# Antibody Fv mutants against a cupin type-2 domain-containing protein

The target is a cupin type-2 domain-containing protein.

Target sequence: MSQYRARPPAVPTVLVDDDVVRITRWDFEPGADTGHHVHGLGYVVVPMTDCQFLLEEPSGDRRVDIAKGAAYRREAGVEHNVVNAGSEPMSFIEVEYKRS

Starting Fv, with heavy chain (HC) and light chain (LC) each numbered sequentially: VH: EVQLVESGGGLVQPGRSLRLSCAASGFTFSYFAMNWVRQAPGKGLEWVSGIRGGFGYTSYADSVQGRFTISRDNGKNSLYLQMNSLRAEDTALYFCAKAVHDGGAKKYFDVWGQGTMVTVSS VL: QSELTQPRSVSGSPGQSVTISCTGSSSNIGALNSVHWYQQHPGKAPKLLISGNSDRASGVPDRFSGSKSGNTASLTISGLQAEDEADYYCQSNENGGLGQVFGTGTDVTVL

Co-folded model of the target and the binder:
């Protein structure tokens, strides 16, 4: 597992949470992180800004750059910490689906 | 098996200090936020303090801010609570709790210790 | 610090259903944060029953169900059994930092 350091927390704002979906906007100052977590649901990420991620995963760290307006999907069971590795604030929408 | 074992409770006079410990096993300790939750005799659960996986970023209930310090040693799989300037209202059973953080605004406590009793009495 | 409001006690006969409410504020449940539920038998540690409003923890029977609407979450115990006699607490995330808030607790009595 990667090095743990004191980082400011990323700020979640829940936009929708019903029987079908939970939608959360995440806002990250430079260097902010979500904290280590395991996704209980499959989900889609849609960047609201360009995002430079550092993903800290059990298998090792990796950097991923995702452009504003792109999208990707991950399965339930993903385990990681998400860090804003960029020098600018970043944000993205996370859509967790409860039915598929 | 995930286990959390608290220790360090006891009877102390008001104004004194006490340090609680929680030994963790059965999971990758550094991945998970850890918390202290207390329960005064005959009363409900009250969140006291939390610390993110790793070290340094902490949060406290208003009632303990400035008096209590949470810390962790990831090399020893241990969580600590330094309690200074103890008051009678701090009398409670103190639980160590493992937080689960599933990527949203969802934080909950999946494993609890059995607690260690702190009694603050003159 | 905030707290979530629960009824002090509820009771039911074996085989009946009881429902426990949990009402929050705009800084927790009203901000769409999830509600979680714990069972605590006398002298024991709390045990997770429900996470994420409605997701049963491993080993929890399906007679325990959770839901949320507006500022209020509910835990329903159907087919009430003697071992369900315990205290029940809801919990949600407080906006800002790592803050957590618990409900006031509900004593369930099986008659």
């Amino acid at each position: 597992m990667s090095q743990y350091r004191a980082r400011p927390p990323a700020v979640p704002t829940v936009l929708v949470d019903d029987d079908v979906v939970r939608i959360t906007r995440w806002d990250f100052e430079p260097g902010a992180d979500t904290g280590h977590h395991v996704h209980g649901l499959g989900y889609v990420v849609v960047p609201m800004t360009d995002c430079q991620f550092l993903l800290e995963e059990p298998s090792g760290d990796r950097r991923v750059d995702i452009a504003k307006g792109a999208a990707y999907r991950r399965e339930a069971g993903v385990e990681h910490n998400v860090v804003n590795a960029g020098s600018e604030p970043m944000s993205f929408i996370e859509v967790e689906y409860k039915r598929s | 098996e995930v286990q959390l074992v608290e220790s360090g409770g006891g009877l102390v006079q008001p104004g004194r200090s006490l340090r609680l410990s929680c030994a963790a096993s059965g999971f990758t300790f550094s991945y998970f936020a850890m918390n202290w939750v207390r329960q005064a005799p005959g009363k409900g659960l009250e969140w006291v303090s939390g610390i993110r996986g790793g070290f340094g970023y902490t949060s406290y209930a208003d009632s303990v801010q400035g008096r209590f310090t949470i810390s962790r040693d990831n090399g020893k799989n241990s969580l600590y609570l330094q309690m200074n300037s103890l008051r009678a209202e701090d009398t409670a059973l103190y639980f160590c709790a493992k937080a689960v953080h599933d990527g949203g605004a969802k934080k909950y406590f999946d494993v609890w210790g059995q607690g260690t009793m702190v009694t603050v009495s003159s | 610090q905030s707290e979530l409001t629960q009824p002090r006690s509820v009771s039911g006969s074996p085989g009946q259903s009881v429902t426990i409410s949990c009402t929050g504020s705009s800084s927790n449940i009203g901000a769409l944060n999830s509600v979680h539920w714990y069972q605590q038998h006398p002298g024991k540690a709390p045990k997770l029953l429900i996470s994420g409003n409605s997701d049963r923890a491993s080993g929890v029977p399906d007679r325990f169900s959770g839901s949320k609407s507006g500022n209020t979450a509910s835990l329903t115990i159907s087919g009430l059994q003697a071992e369900d006699e315990a205290d029940y607490y809801c919990q949600s995330n407080e906006n800002g930092g790592l803050g957590q808030v618990f409900g006031t607790g509900t004593d369930v009595t099986v008659l």

All structures and effects on binding are computed estimates, untested by experiment.

## 1. HC Y31S + HC D102Q

In the model, HC Y31S + HC D102Q may well bind less tightly than the starting design, which is the initial reference. HC Y31 in CDR-H1 rests against target H36 and P58, while HC D102 in CDR-H3 forms a salt bridge with target R22 and sits near the like-charged E96. The mutations remove a ring and a charge, but the mutant's placement is uncertain and neither can be blamed individually.

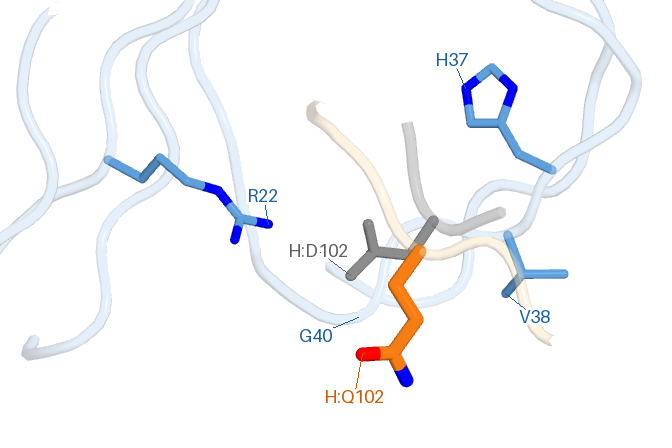
HC D102Q is shown with the old side chain in gray, the new one in orange, and target R22, H37, V38 and G40 in blue. Throughout, dashed lines are the polar contacts of just the one model drawn; the description keeps to bonds found in a majority of the models.

## 2. HC K106F

Under HC K106F, the interface is predicted to weaken. HC K106 in CDR-H3 lies against target R22 despite their shared positive charge. Phenylalanine removes that repulsion, yet no reliable pose emerges, so a rigid ring may fit here less well than a flexible chain.

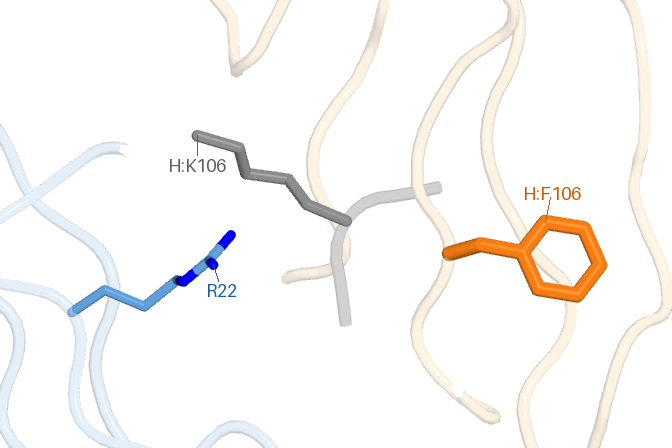
HC K106F is overlaid on the reference pose beside target R22.

## 3. HC Y31R + LC L32N

Prediction places HC Y31R + LC L32N below the reference. LC L32 in CDR-L1 covers the hydrophobic target strand residues V14, L15 and V16. Asparagine plausibly suits that patch poorly, but the HC ring against target H36 and P58 is replaced too, and the modeled complex is too uncertain to separate the effects.

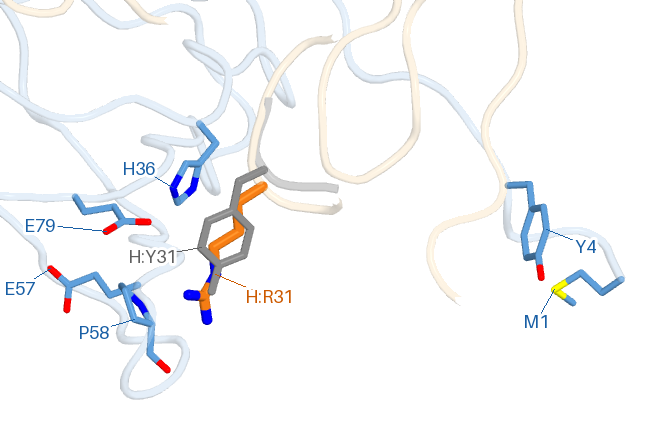
HC Y31R is shown with target residues including H36, E57, P58 and E79.

## 4. LC L32Y

The LC L32Y mutant is expected to bind about as well as the reference and is not carried forward. Tyrosine still covers target V14 and L15, and reaches D17 instead of V16. Meanwhile, HC D102 trades its salt bridge with target R22 for a hydrogen bond to the G40 backbone, and HC G103 gains a backbone hydrogen bond with target V38. The patch appears to accept another large, mostly nonpolar side chain.

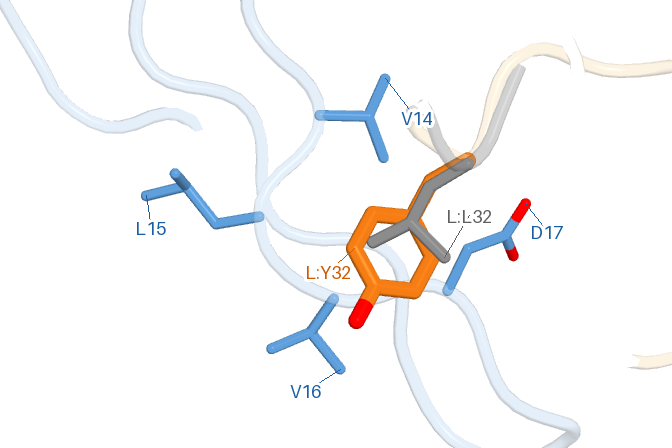
LC L32Y is shown with target V14, L15, V16 and D17.

## 5. LC L32G

LC L32G is a predicted loss for binding. Glycine leaves no side chain to cover target V14, L15 and V16, and the mutant cannot be placed reliably. Given the tolerance of tyrosine, this suggests that burying the patch matters.

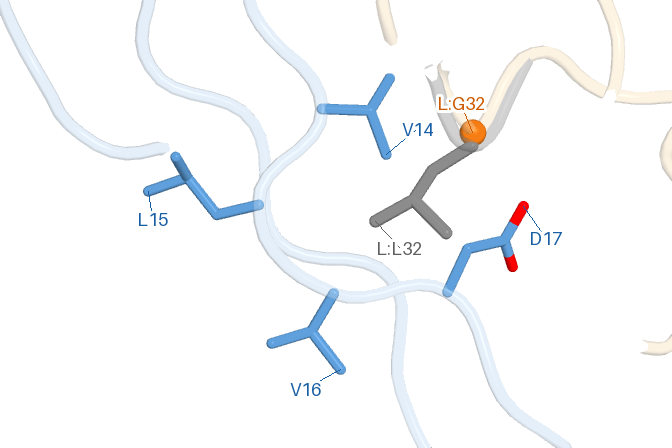
LC L32G is shown beside target V14, L15, V16 and D17.

## 6. HC G54F

Taken alone, HC G54F may well loosen binding relative to the reference, according to the model. HC G54 in CDR-H2 has no persistent target contact, and the mutant has no dependable pose, so contacts do not explain the result. The loop may need glycine's small size or backbone freedom.

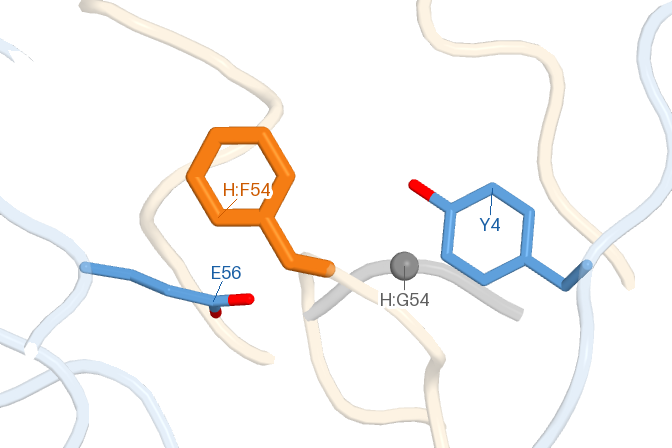
HC G54F is shown with target Y4 and E56.

## 7. LC S34E

With LC S34E, the modeled interface becomes weaker. LC S34 in CDR-L1 hydrogen-bonds to target R22. Glutamate could in principle pair with that arginine, but no trustworthy pose supports this; its extra length, or its charge near target D17, may interfere.

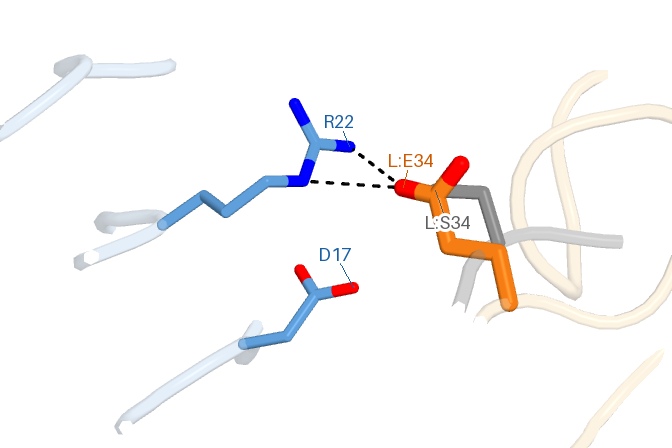
LC S34E is shown with target D17 and R22.

## 8. HC G54S + LC L32G

HC G54S + LC L32G ranks below the reference in predicted binding, with its geometry unresolved. HC G54 has no stable contact to lose, whereas LC L32G again removes the cover over target V14, L15 and V16. That mutation is unfavorable alone, so the serine's effect remains unknown.

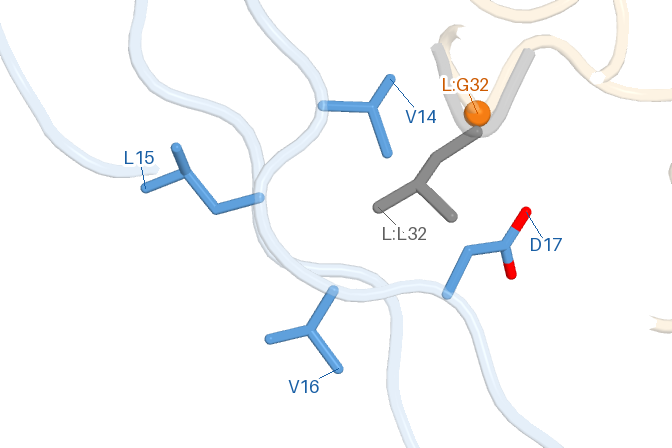
LC L32G in the double mutant is shown with target V14, L15, V16 and D17.

## 9. HC G104E

The HC G104E mutant probably binds worse, by the computed estimate. HC G104 in CDR-H3 only grazes target R22, W26, E94 and E96. Although the new arrangement is uncertain, glutamate likely crowds this site and brings negative charge near two target carboxylates.

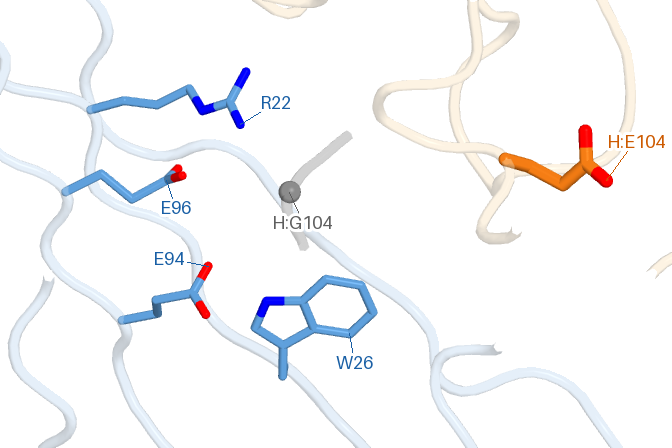
HC G104E is overlaid on the reference pose with target R22, W26, E94 and E96.

## 10. LC N53K

LC N53K is a predicted gain for binding and becomes the reference. This CDR-L2 position exchanges a hydrogen bond to target D17 for a salt bridge with D19. A long, positive side chain plausibly suits this acidic stretch, where framework LC K68 already pairs with target D17. Elsewhere, LC L98 gains packing against target P9, HC Y31 loses contact with target P58, and the charges of HC K106 and target R22 are no longer close.

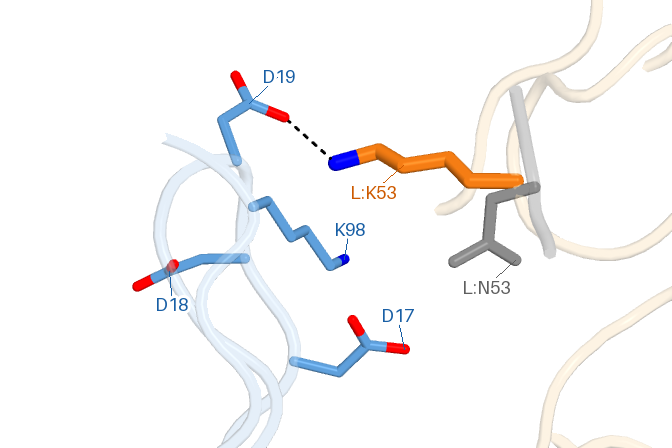
LC N53K is shown with target D17, D18, D19 and K98.

## 11. HC Y31L

Added to the new reference, HC Y31L may well tighten modeled binding, and it is carried forward. Leucine keeps tyrosine's packing against target H36, suggesting that a smaller nonpolar group suffices. HC D102 gives up its salt bridge with target R22 for a hydrogen bond to the G40 backbone, and HC G103 bonds backbone to backbone with target V38. The same shifts accompany the neutral LC L32Y, so they do not fully explain the gain.

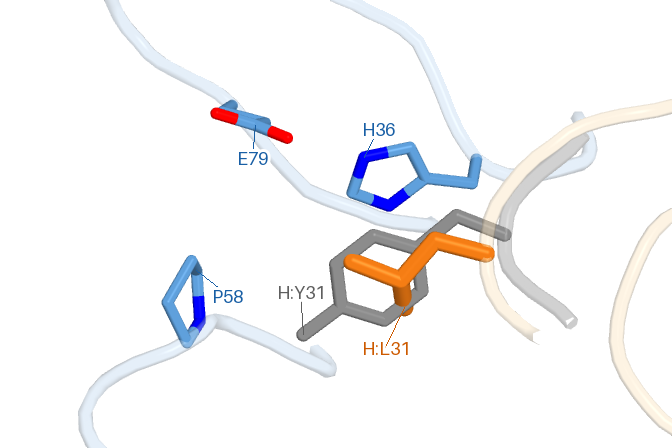
HC Y31L is shown with target H36, P58 and E79.

## 12. HC R52S + HC G103E

Under HC R52S + HC G103E, the interface is expected to become far weaker. HC R52 in CDR-H2 lies against target P9 and G35, hydrogen-bonds to the D33 and T34 backbones, and forms a salt bridge with D33. Short, neutral serine cannot reproduce that network, and glutamate may disturb the backbone bond between HC G103 and target V38. The mutant has no well-defined pose, and either mutation or both could be responsible.

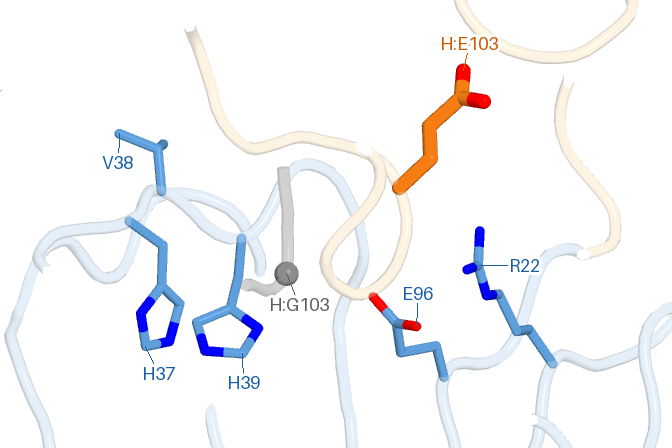
HC G103E is overlaid on the reference pose with target R22, H37, V38, H39 and E96.

## 13. HC G104S + LC K53H

Computation places HC G104S + LC K53H far below the reference. Whereas HC G104 only brushes target W26 and H37, serine hydrogen-bonds to target T24 and E96 and sits against T24 and W26. LC H53 replaces the salt bridge to target D19 with a hydrogen bond to D17. The lost charge pair, strain in CDR-H3, or both may outweigh the added contacts.

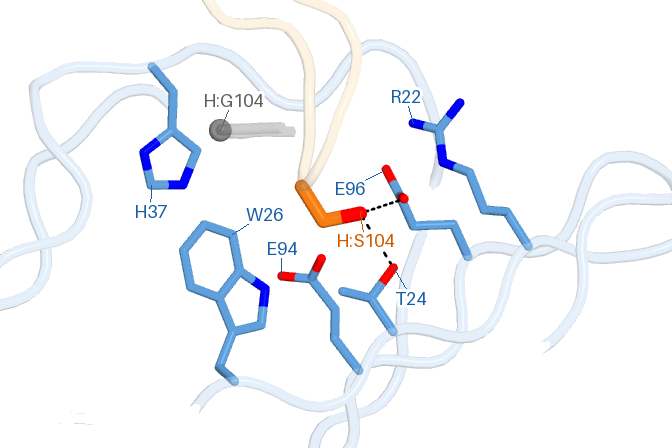
HC G104S is shown with target residues including T24, W26, H37 and E96.

## 14. HC A99M + LC G96N

The HC A99M + LC G96N mutant probably binds better, as modeled, and becomes the reference. In CDR-L3, LC G96 only skims target P12, whereas asparagine rests against V11. Neither HC A99 nor HC M99 contacts the target steadily. Further along CDR-H3, however, HC H101 gains packing with target W26, and the backbones of HC D102 and HC G104 gain hydrogen bonds to target R22 and E94, respectively. Methionine may reshape the loop indirectly, but neither mutation is tested alone.

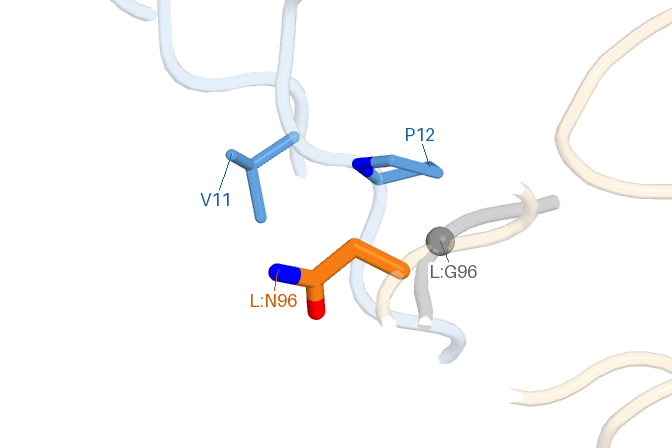
LC G96N is shown with target V11 and P12.

## 15. LC L98D

LC L98D is predicted to be roughly binding-neutral and is not retained. Aspartate loses the contact that this CDR-L3 leucine makes with target P9. HC A105 also leaves target P12, while HC R52 gains packing against target G35. The leucine contact appears dispensable, or its loss is compensated.

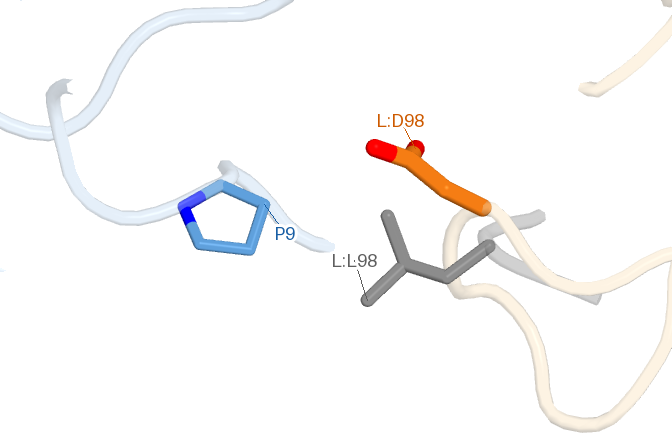
LC L98D is shown with target P9.

## Final design and target preferences

The best design overall is mutant 14, which carries HC Y31L + HC A99M + LC N53K + LC G96N. It is predicted to bind far better than the starting Fv, and its interface is modeled with confidence.

Final sequences: VH: EVQLVESGGGLVQPGRSLRLSCAASGFTFSLFAMNWVRQAPGKGLEWVSGIRGGFGYTSYADSVQGRFTISRDNGKNSLYLQMNSLRAEDTALYFCAKMVHDGGAKKYFDVWGQGTMVTVSS VL: QSELTQPRSVSGSPGQSVTISCTGSSSNIGALNSVHWYQQHPGKAPKLLISGKSDRASGVPDRFSGSKSGNTASLTISGLQAEDEADYYCQSNENNGLGQVFGTGTDVTVL

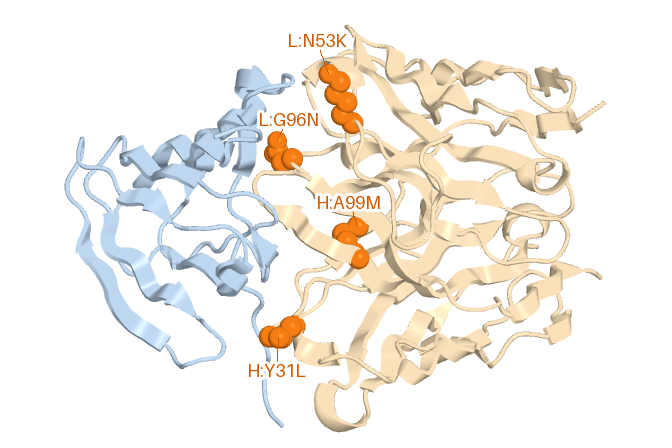
The whole final complex shows the target in pale blue, the binder in pale orange, and side chains that differ from the start as orange spheres.

The predictions favor positive side chains facing the target's aspartates: HC R52 at D33, LC K53 at D19 and LC K68 at D17. They also favor leucine at HC 31 against target H36, and leucine or tyrosine at LC 32 over the strand around target V14. LC N96 against target V11 is supported only together with HC M99. In CDR-H3, the favored arrangement sets HC H101 against target W26 and H37 and keeps HC G103 and HC G104, whose backbones bond to target V38 and E94, respectively.

The predictions disfavor removing the side chain at LC 32, placing phenylalanine at HC 54 or HC 106, and placing glutamate at LC 34 or HC 104. The largest predicted losses come from paired mutations at HC R52 and HC G103, and at HC G104 and LC K53, which argues for preserving those residues even when a replacement adds contacts.